Side-chain replacements in a minibinder against a Cucumis iron-sulfur binding oxidoreductase

The starting design was a helical minibinder of 94 residues, which lay with its first and third helices against an iron-sulfur binding oxidoreductase from Cucumis, or possibly one domain of it. Every structure and binding outcome described here was computed, and none was measured.

Target sequence: MSSDFGEHVGEHAGRKYQFRSGGAFRSIDNCAKDRVVVEIATWSLTVVSEKLQVELKLRAVVAAAIALFTKGKLYRFKIQVDAKTNCGSSVQTYDVEVWIPLVGKWEVRSHRLCS

Starting design: DEEEEEEELEELADKMADAFDRKLDKFERELSSLNEEEKREFFERYIELLKKKKRKVKRALKKKDPKDKRERRYDEVEINLLDNWIEIVEAMMR

In silico complex, binder last:
């Protein structure tokens, strides 16, 4: 979808239009202990690790949010990881956006190193 | 083959989701004159209809022969769609 960023966007629409685009993002309470969150975040790190050619191990899901669409769910994660490179290891934080369709393959929509 | 079956399921799910989206658009237009309590009562009844349909599909799935993998997979997809749609309607009531 060429306008996927707009579809996240209960942020810029009036409240009466949020449910048409699948609703606003909502924070997930106790996300670090949420089994579904941890499963999806862990999977997303395997994808990001492959793309960056860096070993990434989950330390914690610091924050998570979900937006509901009629065709699937869009997750946003802030993930703290141990990143291992040739120069040693470091603690990094990634923002990762993951599309979970009701039918079909999971997709990492974006990833960004925060610091 | 499994990849062709998955593509058919994706297309079916897209069509059902588009129909659900159109139904929500219709509700928004038809409910615009109602107060918040009346809208909540409507959506509560709609959620019960979705839950009833889900139970019906789950019962049908239990009765199907485990060897009928295609038909069982379609029921599983429908259950997943209904779960997601119930969650969406619940969010609309907040």

Helix 1 ran from the target's Val103 and Gly104, past Thr70 and Lys71, to Arg20, forming salt bridges with Lys71 and Arg20. Helix 3 covered the target's Leu102 and Val103 and its strand residues Leu68 and Phe69, and paired an acid with Lys73. Each candidate was made from, and compared with, the best design up to that point, called the working design.

Candidate 1. The replacement A17V altered a helix 1 alanine that rested against the target's Thr70 and Lys71. The binder with A17V was predicted to underperform the working design. No reliable placement emerged, perhaps because a branched side chain needed more room than this close approach allowed.

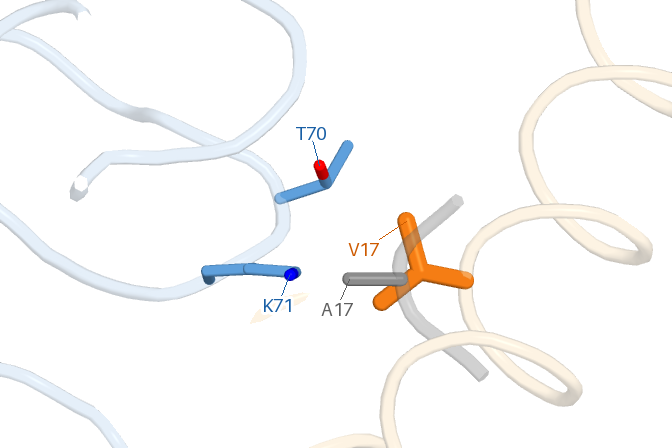
A17V beside target Thr70 and Lys71, with the old side chain in gray, the new one in orange and target residues in blue. Here and below, any dashes link polar atoms that lie close in one sampled model; the text counts only contacts that most of the models share.

Candidate 2. D21P+R94L replaced Asp21, hydrogen-bonded to the target's Thr70, and the terminal Arg94, which lay against the target's like-charged Arg26. After these replacements, the binder was expected to bind more loosely. Its position became uncertain. Proline cannot reproduce the aspartate's hydrogen bond and tends to disrupt helices, making it the likelier cause, although it was not tested alone.

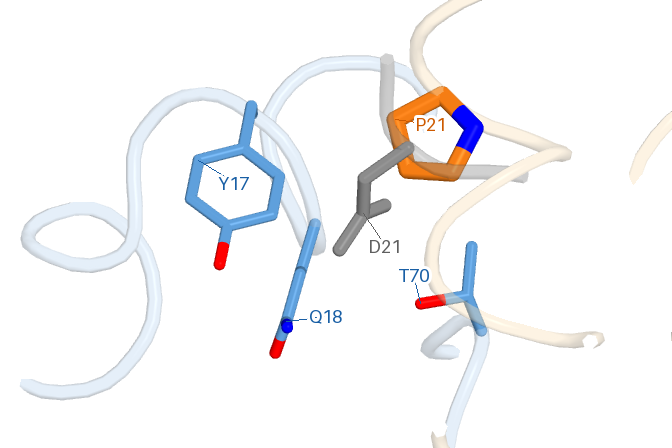
D21P with target Tyr17, Gln18 and Thr70.

Candidate 3. R94Q on its own removed the positive charge beside the target's Arg26. Relative to the working design, predicted affinity was neither raised nor lowered. Gln94 made no lasting contact, suggesting that the repulsion at this chain end had cost little. The starting design was retained.

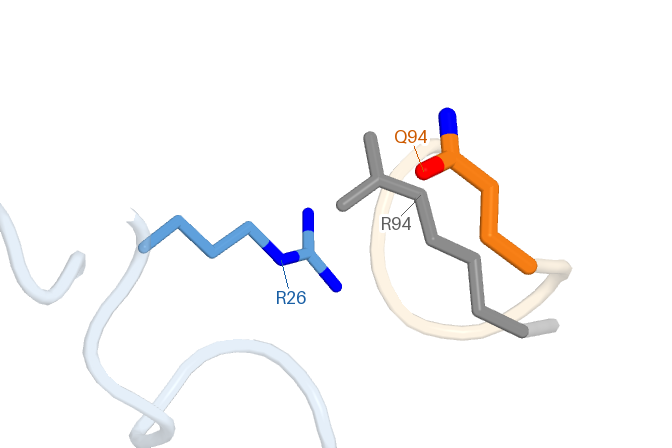
R94Q with target Arg26.

Candidate 4. D21V+L24V+V77L+N84Y changed Asp21, bonded to the target's Thr70; Leu24, which had no steady partner; Val77, against the target's Val103; and Asn84, which bonded to the target's Phe69 backbone and touched Leu102. Following these replacements, the modelled complex showed greatly impaired binding. No dependable arrangement was found. Lost hydrogen bonds and added bulk on helix 3 were both plausible causes.

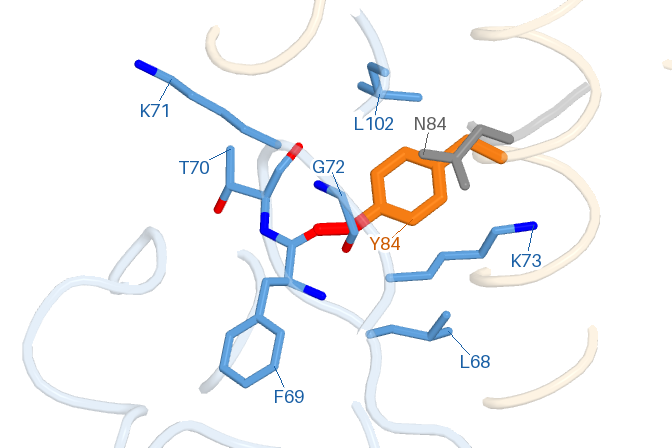
N84Y with target Leu68 through Lys73 and Leu102.

Candidate 5. E10T+F20G+E28Y+I88M altered binder residues that met, respectively, the target's Val103 and Gly104, Thr70, Arg20 (by a salt bridge), and Leu68 through Thr70. This binder was predicted to underperform the working design by a wide margin. It could not be placed reliably. Glycine may have weakened helix 1 while a salt bridge and the isoleucine's fit were also sacrificed.

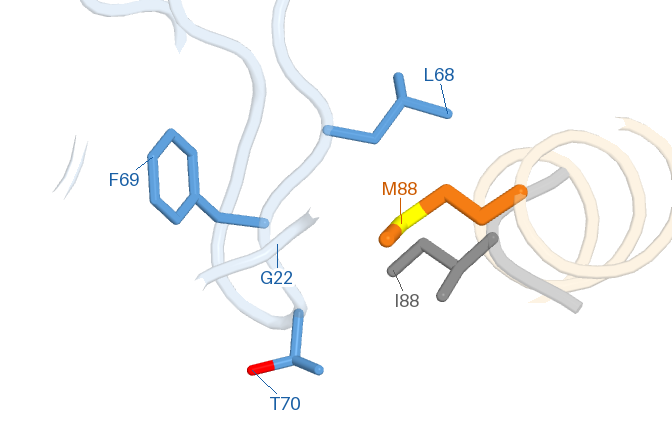
I88M with target Gly22, Leu68, Phe69 and Thr70.

Candidate 6. L9F enlarged a helix 1 residue that only grazed the target's Val103. After L9F, the binder was expected to bind more tightly, and it became the working design. Phe9 still only grazed Val103, but hydrogen bonds appeared elsewhere, between the binder's Asp21 and the target's Arg20, and between the binder's Asn80 and the target's Leu102, each involving backbone. The benefit was probably indirect, perhaps a small adjustment in how the helices sat.

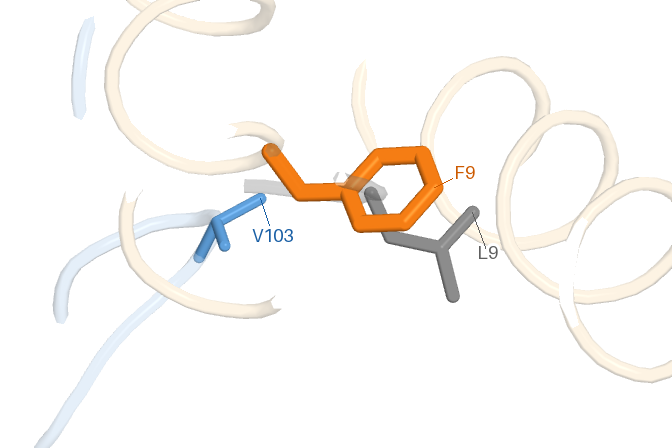
L9F with target Val103.

Candidate 7. R94Q was applied to the new working design, in which Arg94 still lay near the target's Arg26. Predicted affinity was essentially unaltered. Gln94 again found no regular partner, consistent with a terminus that contributed little, and the replacement was set aside.

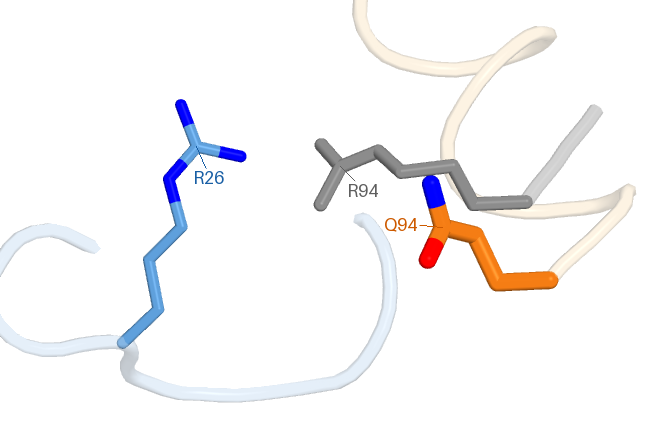
R94Q with target Arg26.

Candidate 8. E6H+F9M+D25E+I88A changed two residues that brushed the target's Val103, together with Asp25, paired with the target's Arg20, and Ile88, seated on the target's Phe69 and Thr70. Following these replacements, the modelled complex showed severely impaired binding. The binder's location was unresolved. Alanine may have left a hollow over the strand, though the other changes could also have contributed.

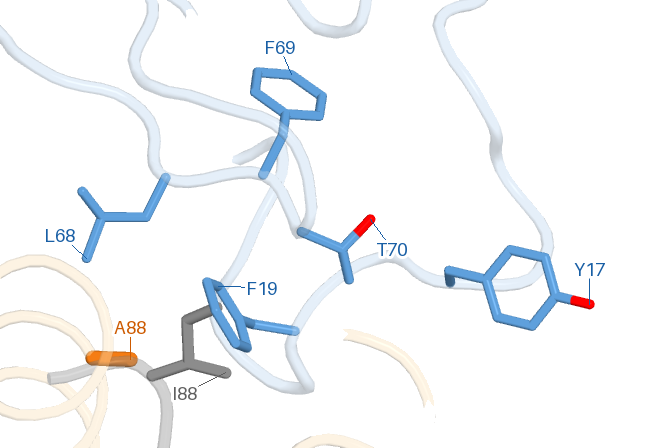
I88A with target Tyr17, Phe19, Leu68, Phe69 and Thr70.

Candidate 9. N84L replaced the helix 3 asparagine that bonded to the target's Phe69 backbone and touched Leu102. The binder with N84L was predicted to match the working design, and was not adopted. Leu84 lay against the target's Thr70 through Lys73 and Leu102. The binder's Asp14 gained a salt bridge to Lys71, while its Asn80 lost the bond to Leu102. Broader packing and the new ion pair apparently offset the lost hydrogen bonds.

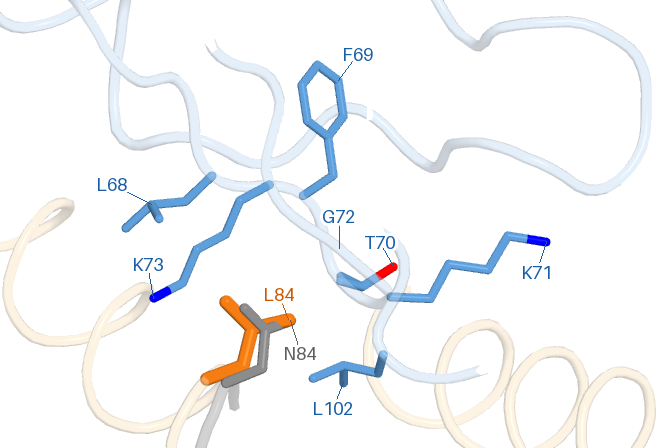
N84L with target Leu68 through Lys73 and Leu102.

Candidate 10. E10R+D18S+L24Y+A91G altered Glu10, against the target's Val103 and Gly104; Asp18, paired with the target's Lys71; Leu24, now against the target's Arg20; and Ala91, which skimmed the target's Ser21. After these replacements, the binder was expected to bind much more loosely. No trustworthy pose resulted. Removing the acid opposite Lys71 was one plausible cause among several.

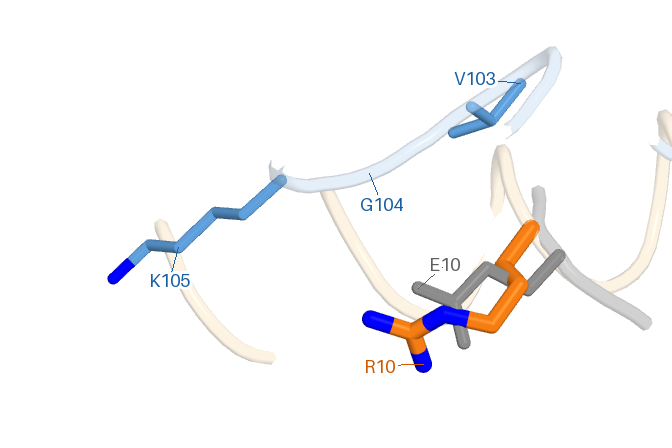
E10R with target Val103, Gly104 and Lys105.

Candidate 11. E10K+N80R+W85V+R94Q changed Glu10, against the target's Val103 and Gly104; Asn80, bonded to the target's Leu102 backbone; Trp85, at the edge of the target's Thr70; and Arg94, near the target's Arg26. Relative to the working design, predicted affinity was greatly raised, and all four were carried forward. Lys10 kept the Val103 contact, Arg80 kept the backbone bond, Val85 only brushed Thr70, and Gln94 was free. The binder's Val77 now reached Leu102, and its Leu81 and Asn84 packed against Thr70, while its Phe20 lost its packing on Thr70 and Asn84 left Phe69 and Leu102. Removing the bulky tryptophan may have let helix 3 settle differently, but no single replacement could be credited.

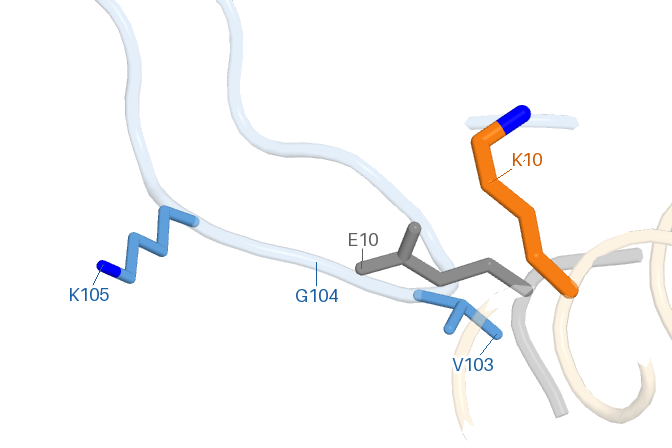
E10K with target Val103, Gly104 and Lys105.

Candidate 12. A17S+L31A changed the alanine against the target's Thr70 and Lys71 and a leucine outside the interface. Following these replacements, the modelled complex showed unchanged binding, and the working design stood. Ser17 touched only Lys71, and Ala31 remained out of contact. The binder's Asn84 lost its packing on Thr70, while its Ala91 came against the target's Arg26. Serine was probably small enough to fit where valine had been unfavorable.

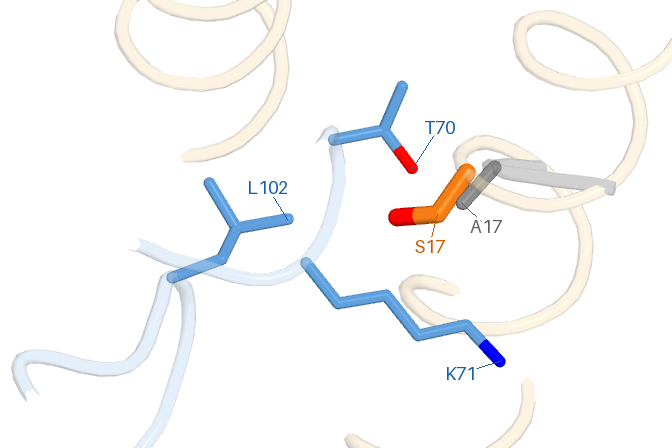
A17S with target Thr70, Lys71 and Leu102.

Candidate 13. D21F+E28W replaced Asp21, bonded to the target's Thr70, and Glu28, then resting on the target's Arg20. This binder was predicted to fall far short of the working design. Its placement was uncertain. Two large aromatic side chains probably suited this polar, positively charged surface less well than two acids.

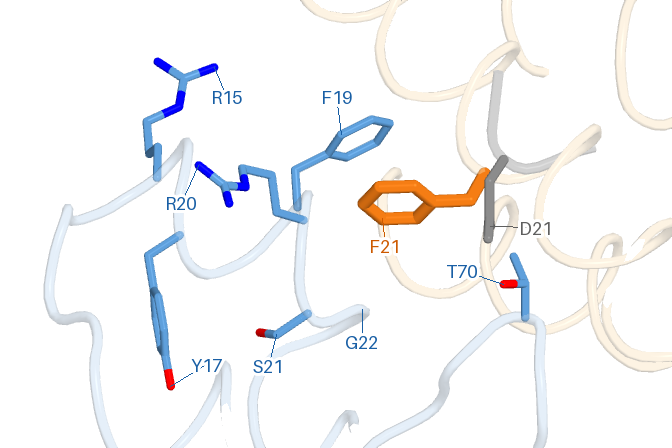
D21F with target Arg15, Tyr17, Phe19 through Gly22, and Thr70.

Candidate 14. A17L+E87L altered the alanine facing the target's Thr70 and Lys71, and Glu87, which lay on the target's Leu68 and paired with Lys73. After these replacements, the binder was expected to bind far more loosely. No reliable complex emerged. Crowding at binder position 17 would agree with the valine and serine results, but the salt bridge was removed at the same time.

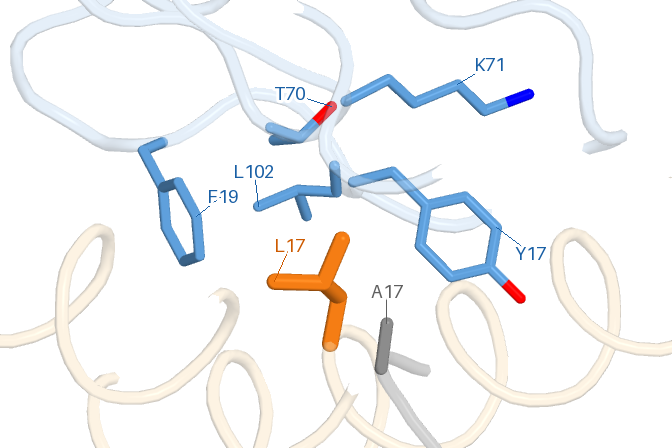
A17L with target Tyr17, Phe19, Thr70, Lys71 and Leu102.

Candidate 15. E87W alone replaced the glutamate that touched the target's Leu68 and paired with Lys73. Relative to the working design, predicted affinity was lowered. Trp87 spread over the target's Arg26, Ile66 and Leu68, but the salt bridge was gone, and the binder's Val77 left Leu102. The added nonpolar contact apparently did not compensate for these losses.

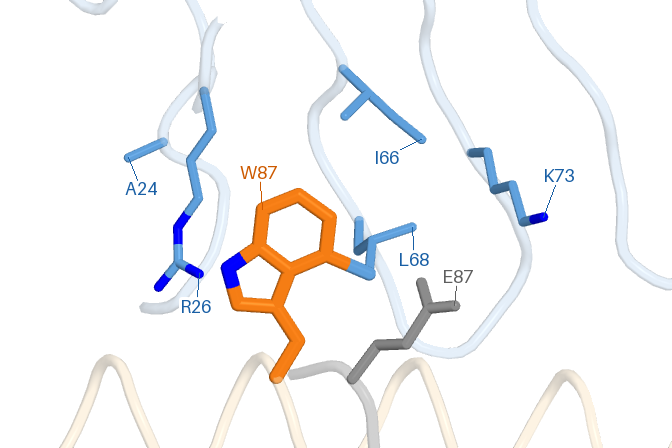
E87W with target Ala24, Arg26, Ile66, Leu68 and Lys73.

Candidate 16. A91D changed a helix 3 alanine whose backbone was hydrogen-bonded to the target's Arg26. Following A91D, the modelled complex showed much the same binding, and the replacement was not kept. Asp91 formed a salt bridge with Arg26, while the binder's Asn84 lost its packing on Thr70. An ion pair at the rim, competing with water, may have been worth no more than the contacts it displaced.

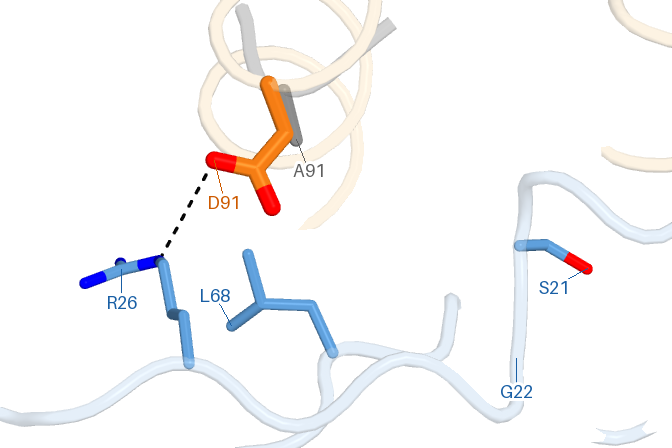
A91D with target Ser21, Gly22, Arg26 and Leu68.

Candidate 17. L24K+E28P replaced two helix 1 residues that both leaned on the target's Arg20. This binder was predicted to underperform the working design substantially. It had no well-defined pose. Lysine would bring like charge toward the arginine and proline could distort the helix, and either might have been responsible.

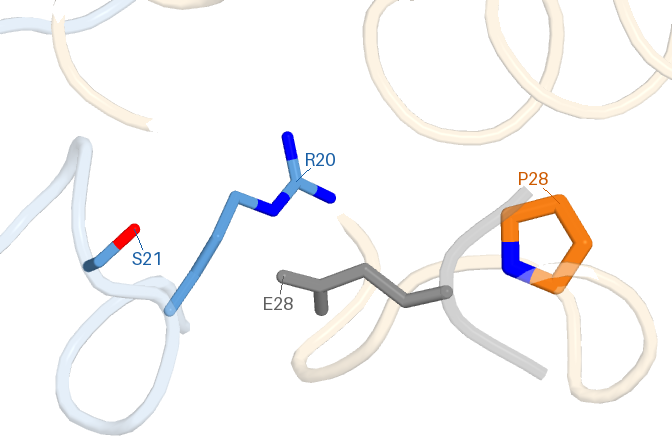
E28P with target Arg20 and Ser21.

Candidate 18. F9L+E87D restored leucine at a position now packed against the target's Val103, and shortened the acid that met the target's Leu68 and Lys73. After these replacements, the binder was expected to bind more tightly, and it became the working design. Leu9 and Asp87 kept the same partners, including the salt bridge, so the contacts did not explain the gain. The shorter acid may have held Lys73 with less flexibility, but its effect was not isolated. Phenylalanine at binder position 9 was evidently dispensable in this setting.

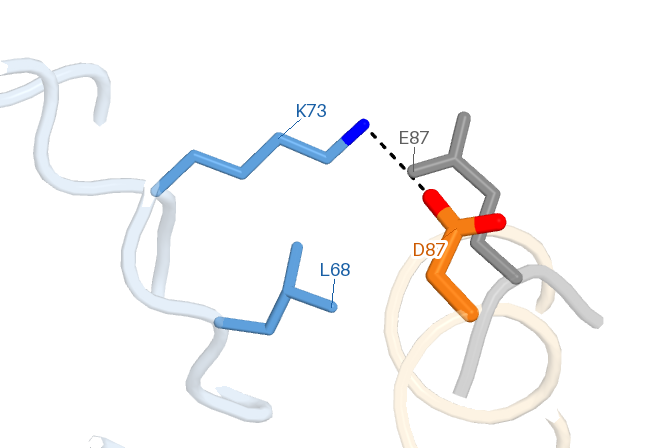
E87D with target Leu68 and Lys73.

Candidate 19. E6A+F20D+E28Q+K39R changed Glu6, which skimmed the target's Val103 and Gly104; Phe20, which skimmed the target's Thr70; and Glu28 and the helix 2 residue Lys39, neither then in steady contact. Relative to the working design, predicted affinity was sharply lowered. The binder shifted, and its Lys10 left Val103. Of the new residues, only Gln28 reached the target, lightly touching Phe19. The binder's Phe20 may have supported its own helical packing, which aspartate would do poorly, but this was not tested separately.

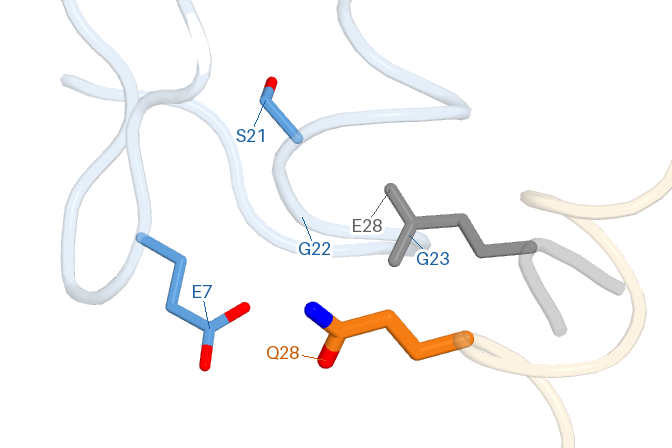
E28Q with target Glu7, Ser21, Gly22 and Gly23.

The best design overall was candidate 18, which differed from the start by E10K+N80R+W85V+E87D+R94Q. It was predicted to bind far better than the starting design, with a confidently modelled interface.

Final design: DEEEEEEELKELADKMADAFDRKLDKFERELSSLNEEEKREFFERYIELLKKKKRKVKRALKKKDPKDKRERRYDEVEIRLLDNVIDIVEAMMQ

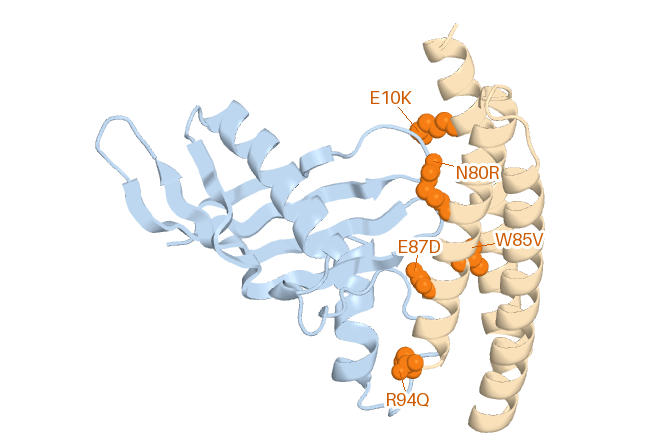
The whole final complex, with the target in pale blue, the binder in pale orange and side chains that differ from the start as orange spheres.

Taken together, the predictions favored a binder that packed closely around the target's Thr70 and met the surrounding basic residues with acids. On helix 1, this meant a small residue at position 17, alanine or serine, with Asp18 facing the target's Lys71, Asp21 meeting Thr70 and Arg20, and Asp25 also facing Arg20. On helix 3, it meant an acid at position 87 for the target's Lys73, with aspartate in the best design, and Ile88 over the target's Leu68 through Thr70. The target's Leu102 and Val103 were covered by the binder's Leu9, Lys10, Ala13, Val77 and Leu81, with Arg80 bonding to the Leu102 backbone. Binder position 84 tolerated asparagine or leucine in the setting tested, and adjusting charge near the target's Arg26 brought no predicted gain by itself.

The predictions disfavored valine or leucine at binder position 17 and trading the acid at position 87 for a hydrophobic residue. Candidates that put proline or glycine into the contacting helices, or replaced the binder's Phe20, Asp21, Leu24 or Ile88, also fared poorly, although each carried several replacements and so supported caution more than a firm rule.